The target is a DUF4362 domain-containing protein from Planococcaceae, possibly a single domain of it.

Target sequence: MEMKKIGLLMLLLAAASACNSGGTSFKASDIIENRHGEVSNEERLYQFYENTVSGEADAVRVTTFTTEGDPTYQDLYFDGNKIKSVEDSSEDKYGSGEVVERECSSILVLTSEKEMVYVLESCDPESEDPTILHLQE

Starting minibinder sequence: MTDDEFVAEYQAKILQLIRLWLRWKKLKKQGDGAGAEQADRDYLQYLAENITAEDKARIREIMRRFHEAAQQ

The predicted pose of the binder on its target:
Amino acid sequence: MEMKKIGLLMLLLAAASACNSGGTSFKASDIIENRHGEVSNEERLYQFYENTVSGEADAVRVTTFTTEGDPTYQDLYFDGNKIKSVEDSSEDKYGSGEVVERECSSILVLTSEKEMVYVLESCDPESEDPTILHLQE
Amino acid sequence: MTDDEFVAEYQAKILQLIRLWLRWKKLKKQGDGAGAEQADRDYLQYLAENITAEDKARIREIMRRFHEAAQQ
Repeated sequence: MEMKKIGLLMLLLAAASACNSGGTSFKASDIIENRHGEVSNEERLYQFYENTVSGEADAVRVTTFTTEGDPTYQDLYFDGNKIKSVEDSSEDKYGSGEVVERECSSILVLTSEKEMVYVLESCDPESEDPTILHLQE
Repeated sequence: MTDDEFVAEYQAKILQLIRLWLRWKKLKKQGDGAGAEQADRDYLQYLAENITAEDKARIREIMRRFHEAAQQ
């Protein structure tokens, strides 16, 4: 009995990992968190950017917390050519609660003495704020 | 320099800047103040020596053109 239950559970987990339903199953190692300017797992965003430069498919989630503590999500899927951005603010009680999908051509990194900003370029539909992550000293 | 050569060179510089930024962040987290100060100097020196405002403008325009070509 228990081996069948364990086998079924493992099959369900494998099926969930093949899911097409909008990237709801990110591993913790693939999530970057921005808590009011305190950024965790920033190196994973670098790895994603590096993969978009080299043409290697990749996917990450960037979670940003509002001042009220609600999460907002930006899921980025690079297929080797284009980046799909899925912005999900449905858990933000004070926001629009929208899910917005865009297809973008690339990531541009803007640098200065005190800042590094990852920005989505050439998105369709256009984004009024294409910033993925703003890093400051 | 061709646009393709420029893009490859620019992206290599950006990846190096990010590596220096991440090294600075790691050393700060570890409490290595002297190491973090050196990493910050390395970042600023690399930025000053390798990335101009003109470079940033050119890469943005090239990437816009690549996007338009891919939409055909």

All structures and binding effects here are computed predictions that only experiments could confirm.

The first step puts leucine in place of Lys56, a residue on the binder's third helix that hydrogen-bonds to the backbone of target Thr111. The Leu56 variant is predicted to bind far more tightly than the starting design and becomes the reference, the design that further steps build on and are compared with. Leucine only grazes Thr111, but binder Ile14 now reaches that residue, and binder Gln11 gains contact with target Leu108 and a hydrogen bond to the backbone of target Ile107. Although contacts with target Ser112 and Gln136 are lost, the gain may come from better seating of the first helix.

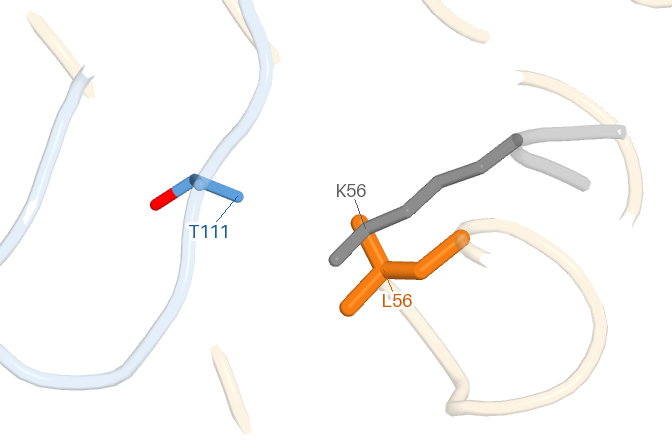
Leucine (orange) in place of Lys56 (gray), with target Thr111 in blue. Dashes in these pictures mark polar contacts in a single prediction; some don't hold up in repeat predictions, and the text doesn't count them.

The next substitution is glutamate in place of Asp40, which in the reference forms a salt bridge from the second helix to target Lys114. What it does, basically, is reduce predicted binding. Glu40 finds no lasting partner on the target. The charge is unchanged, so the extra methylene probably leaves the carboxylate poorly placed.

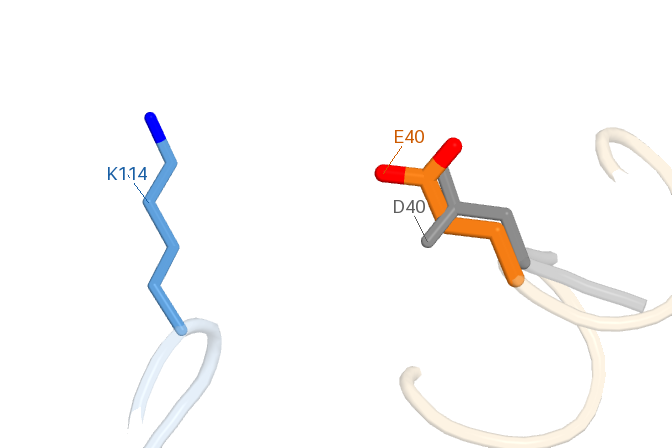
Glutamate in place of Asp40, with target Lys114.

Arginine goes in place of Leu15, on the first helix. The leucine lies against target Tyr46, Tyr49, Glu50 and Val53, and its backbone hydrogen-bonds to Tyr46. After this substitution, the binder is expected to bind far more loosely. Arg15 makes a salt bridge with Glu50 but gives up Tyr49 and Val53, and binder Gln11 loses contacts too. An ion pair seems a poor exchange for covering this largely nonpolar patch.

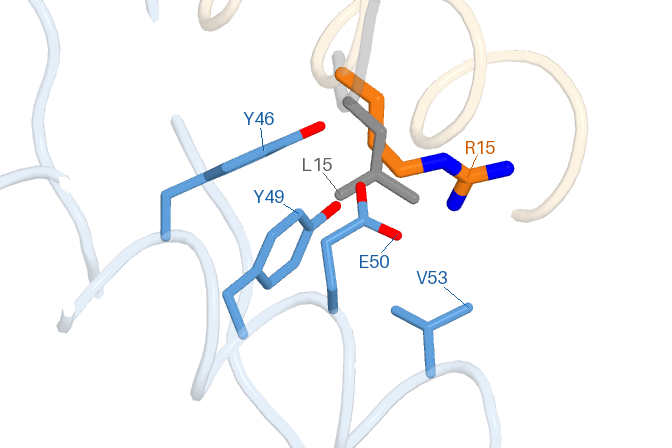
Arginine in place of Leu15, with target Tyr46, Tyr49, Glu50 and Val53.

One helical turn along, valine is tried in place of Ile18, which nestles among target Tyr46, Tyr49, Val109, Met116 and Tyr118. If valine is introduced, binding is predicted to weaken. Of those partners, Val18 reaches only Tyr46 and Met116, which suggests that being one carbon smaller leaves the hydrophobic pocket underfilled.

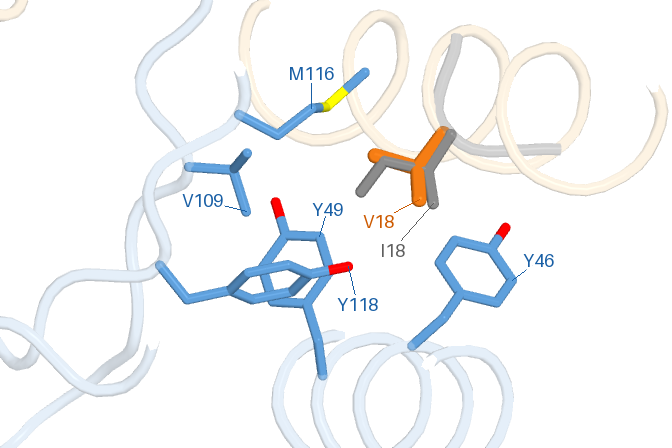
Valine in place of Ile18, with target Tyr46, Tyr49, Val109, Met116 and Tyr118.

In the same pocket, leucine goes in place of Ile18. The modelled complex with this variant is about as tight as the reference, which keeps its isoleucine. Leu18 touches the same target residues, so nonpolar volume appears to matter more here than where the side chain branches.

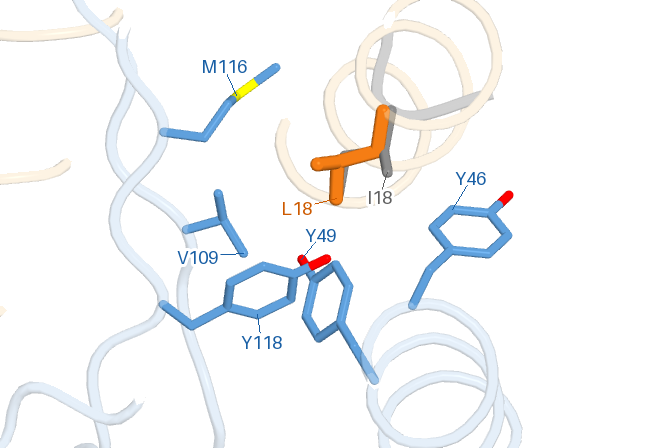
Leucine in place of Ile18, with target Tyr46, Tyr49, Val109, Met116 and Tyr118.

Another step puts proline in place of Leu15, over the target helix that carries Tyr46, Tyr49, Glu50 and Val53. What proline does is sharply reduce predicted binding. Pro15 keeps only a faint touch on Tyr46, and the binder shifts on the target. Proline lacks both leucine's reach and the amide hydrogen a helix needs, so lost packing and a distorted helix may both contribute.

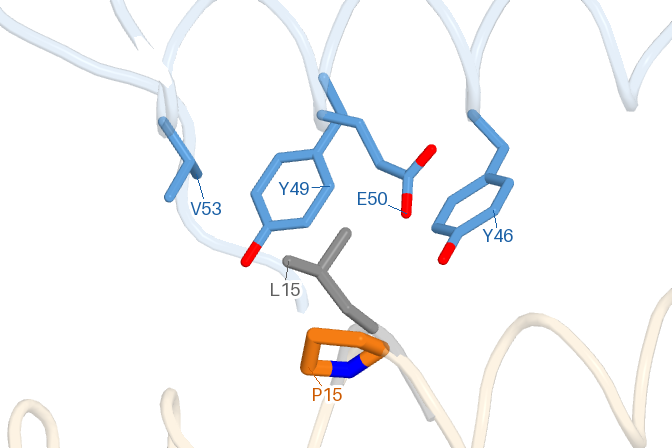
Proline in place of Leu15, with target Tyr46, Tyr49, Glu50 and Val53.

Tyrosine is tried in place of Ile18, in the pocket formed by target Val109, Met116 and the nearby tyrosines. After this change, the binder is expected to bind far more loosely. No reliable bound arrangement emerges, so the new contacts are unknown. A long, rigid ring with a polar tip may be more than the pocket can hold.

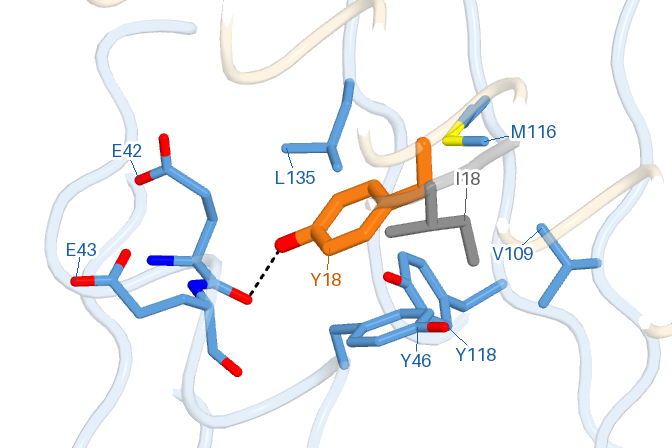
Tyrosine in place of Ile18, with target residues including Tyr46, Val109, Met116 and Tyr118.

Near the end of the third helix, threonine goes in place of Gln71, which touches and hydrogen-bonds to target Glu126. If threonine is introduced, predicted binding stays about the same, and the reference is unchanged. Thr71 keeps the contact without the hydrogen bond, suggesting that this peripheral bond contributes little.

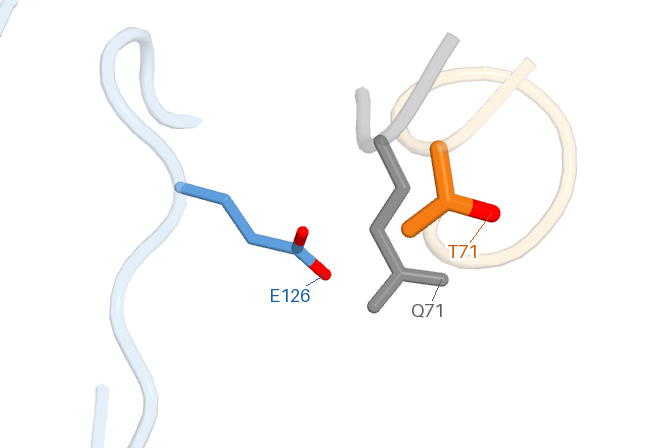
Threonine in place of Gln71, with target Glu126.

Next door, methionine is tried in place of Ala70, which just brushes target Cys123 and Glu126. The Met70 variant is computed to bind about as tightly as the reference and is not carried forward. The longer side chain reaches target Asp124, but a charged neighbour probably offers methionine little useful burial.

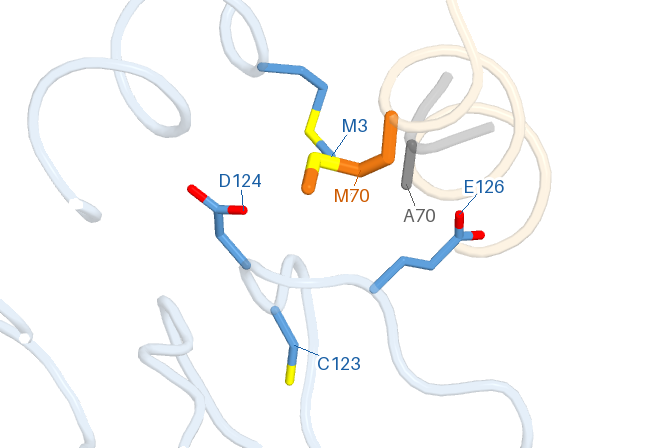
Methionine in place of Ala70, with target Met3, Cys123, Asp124 and Glu126.

Also on the third helix, tryptophan goes in place of Arg60, which makes light contact with target Leu110. The predicted effect is to reduce binding. Trp60 rests more fully against Leu110, and binder Trp21 picks up target Gln136, so the contacts do not explain the decline.

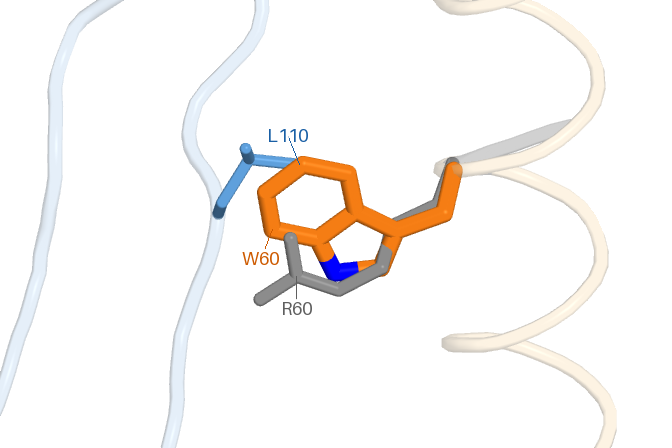
Tryptophan in place of Arg60, with target Leu110.

Back on the first helix, methionine goes in place of Leu15, facing target Tyr46, Tyr49, Glu50 and Val53. After this substitution, the binder is expected to bind much as before, and leucine stays in the reference. Met15 preserves those contacts and the backbone hydrogen bond to Tyr46. A flexible nonpolar chain can apparently cover the patch equally well.

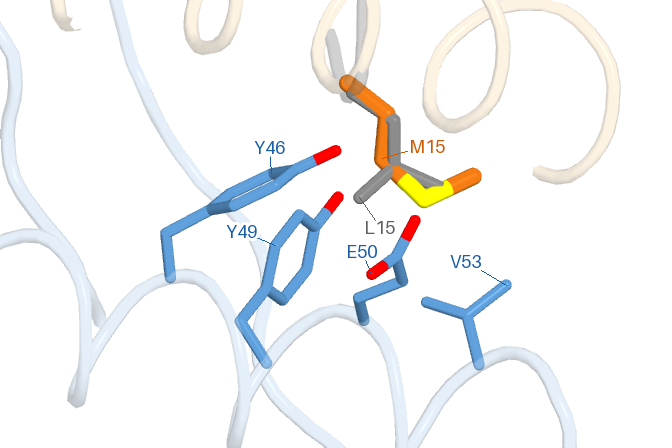
Methionine in place of Leu15, with target Tyr46, Tyr49, Glu50 and Val53.

The following step puts leucine in place of Tyr43. This second-helix tyrosine lies against target Glu113, Lys114 and Met116 and hydrogen-bonds to the Glu113 backbone. If leucine is introduced, binding is predicted to weaken greatly. The variant cannot be placed on the target with any certainty. The target loop may need the ring, the hydroxyl or both, since leucine supplies neither.

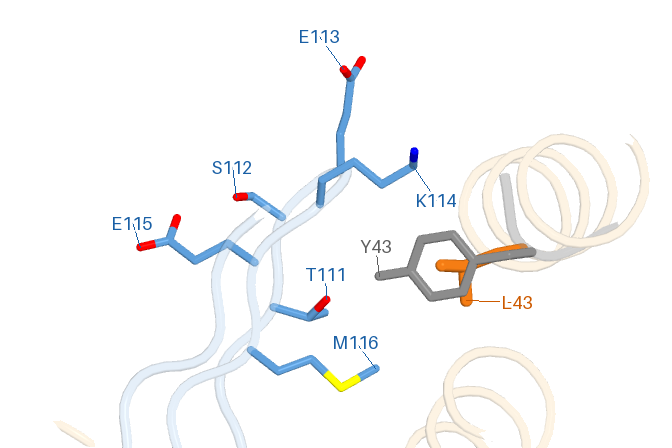
Leucine in place of Tyr43, overlaid on the reference pose, with the target stretch from Thr111 to Met116.

Tryptophan is tried in place of Ile14, which reaches from the first helix to target Tyr49, Val109 and Thr111. The complex with the Trp14 variant is predicted to be far weaker than the reference. The modelling settles on no dependable pose, plausibly because an indole is too large for the space between the target's helix and strand.

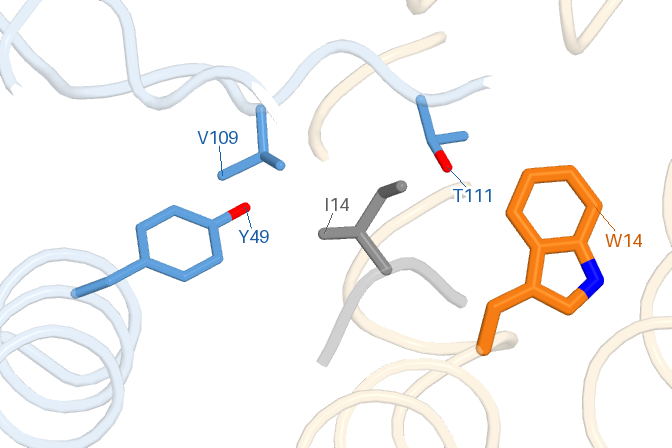
Tryptophan in place of Ile14, overlaid on the reference pose, with target Tyr49, Val109 and Thr111.

Isoleucine goes in place of Leu15, on the patch made by target Tyr46, Tyr49, Glu50 and Val53. What this does, basically, is leave predicted binding as it was, so the reference stands. Ile15 retains only Tyr46 and Val53. Arginine and proline both lose Val53, so nonpolar contact spanning these two target residues may be what counts.

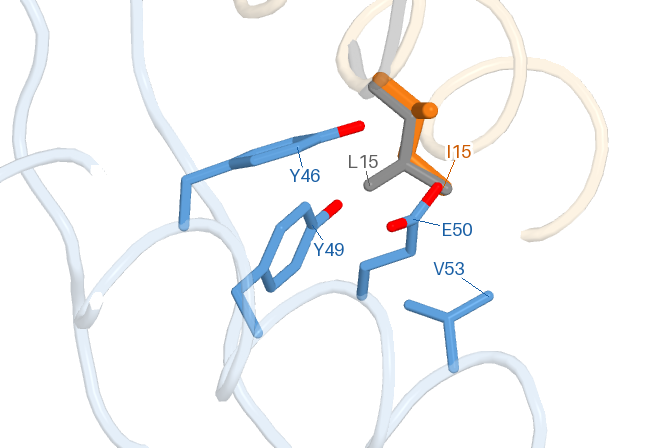
Isoleucine in place of Leu15, with target Tyr46, Tyr49, Glu50 and Val53.

Earlier in the first helix, isoleucine is tried in place of Tyr10, which hydrogen-bonds to the backbone of target Val109. After this substitution, the binder is expected to bind far more loosely. Ile10 has no persistent contact, the binder moves, and its Gln11 loses target Val53, Ile107 and Leu108. The tyrosine may help align the helix with the target strand.

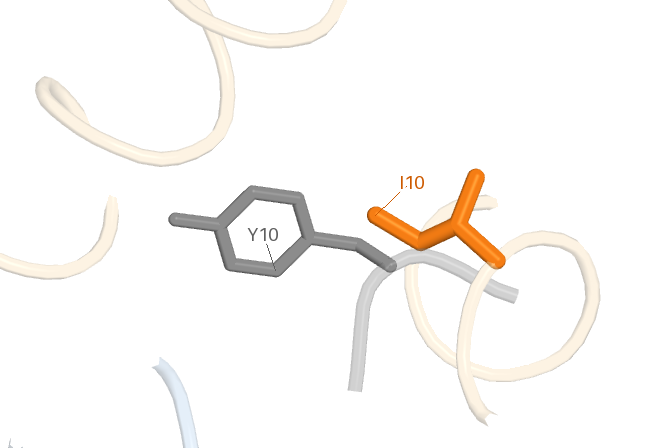
Isoleucine in place of Tyr10, with the reference binder overlaid on the new pose and no target residue near enough to draw.

Phenylalanine in place of Tyr10 keeps the ring and removes the hydroxyl that bonds to the target Val109 backbone. If it is introduced, predicted binding weakens greatly. Phe10 makes no stable contact, and binder Gln11 and Ile14 lose contacts along the same target strand. This points to the hydroxyl as important in this reference.

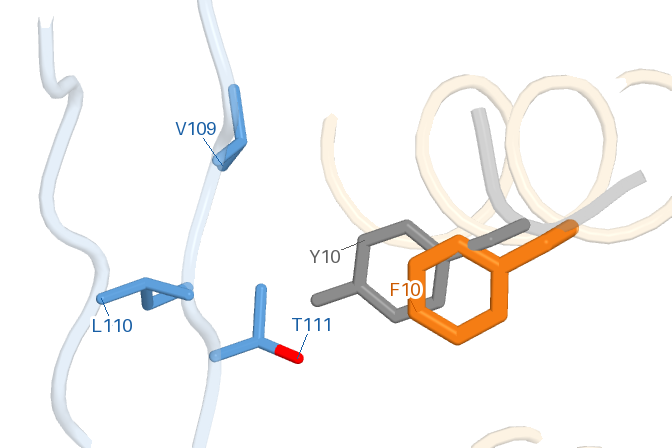
Phenylalanine in place of Tyr10, with target Val109, Leu110 and Thr111.

Methionine goes in place of Leu17, a first-helix residue resting on target Thr111 and Met116. The Met17 variant is computed to bind less tightly than the reference. Methionine only skims both partners, and binder Tyr43 trades its hydrogen bond to target Glu113 for bonds to Thr111 and Ser112. Leucine's branched shape probably fits this spot more snugly.

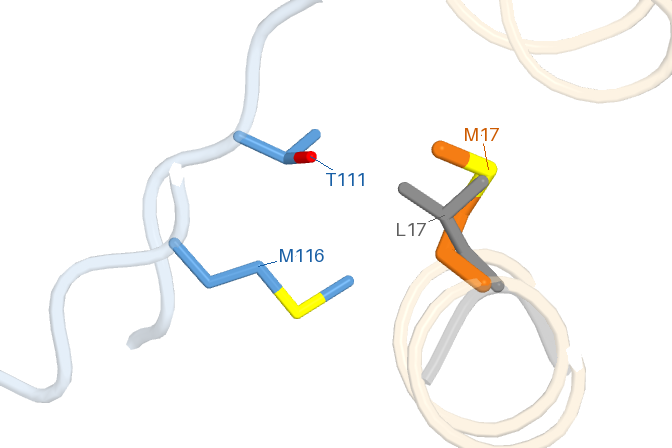
Methionine in place of Leu17, with target Thr111 and Met116.

On the second helix, tyrosine is tried in place of Leu44, which leans on target Glu113 and Lys114. In effect it leaves predicted binding where it was, and it is not kept. Tyr44 meets the same loop residues, suggesting room for a ring but little to gain from one.

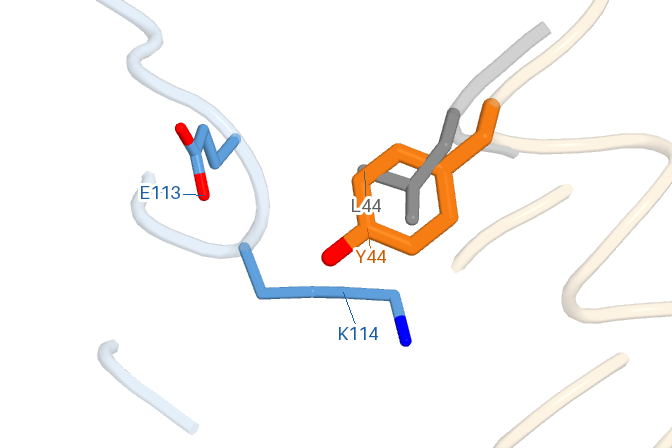
Tyrosine in place of Leu44, with target Glu113 and Lys114.

On the third helix, tyrosine goes in place of Ile59, which sits against target Leu108. After this substitution, the binder is expected to bind more tightly, and the variant becomes the reference. Tyr59 still contacts Leu108, perhaps covering it better with its broad ring. Binder Trp21 regains target Gln136, and binder Tyr43 and Leu47 regain target Ser112, while binder Tyr10 and Gln11 lose their hydrogen bonds to the target strand. With such a trade, the contacts give no single clear cause.

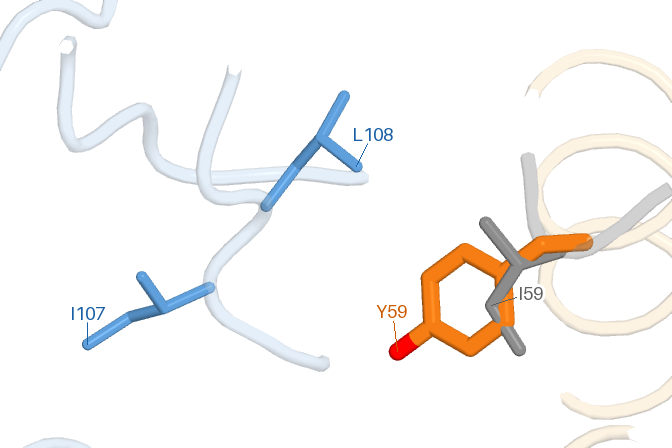
Tyrosine in place of Ile59, with the previous binder overlaid on the new pose and target Ile107 and Leu108 drawn.

The best design overall carries leucine in place of Lys56 and tyrosine in place of Ile59. It is predicted to bind far more tightly than the start, and its interface is modelled with confidence.

Final sequence: MTDDEFVAEYQAKILQLIRLWLRWKKLKKQGDGAGAEQADRDYLQYLAENITAEDLARYREIMRRFHEAAQQ

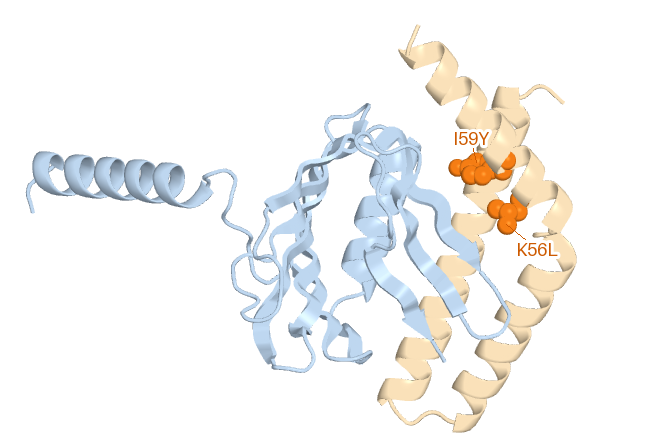
The final complex, with the target pale blue, the binder pale orange, and binder Leu56 and Tyr59 as orange spheres.

Against this target, the predictions favor a first helix that lays medium-sized nonpolar side chains on target Tyr46, Tyr49, Val109, Thr111, Met116 and Tyr118. In the binder, that means isoleucine at 14; leucine, methionine or isoleucine at 15; leucine at 17; and isoleucine or leucine at 18. Binder Trp21, Leu22 and Lys25 extend this face toward target Glu42, though no step tests them.

Around that core, the predictions favor binder Tyr43 against the target loop and aspartate over glutamate at 40, although Asp40 ends up near the like charge of target Glu137 with no salt bridge. Tyrosine is strongly preferred at binder position 10 where tested, even though its hydrogen bond is absent from the final model. On the third helix, Leu56 and Tyr59 suit the nonpolar target residues Leu110 and Leu108. Binder positions 44, 70 and 71 tolerate the substitutions tried.

The binder changes to avoid, as modelled, are bulky aromatics at 14 or 18, a smaller side chain at 18, arginine or proline at 15, methionine at 17, tryptophan at 60, and loss of the tyrosine at 10 or 43.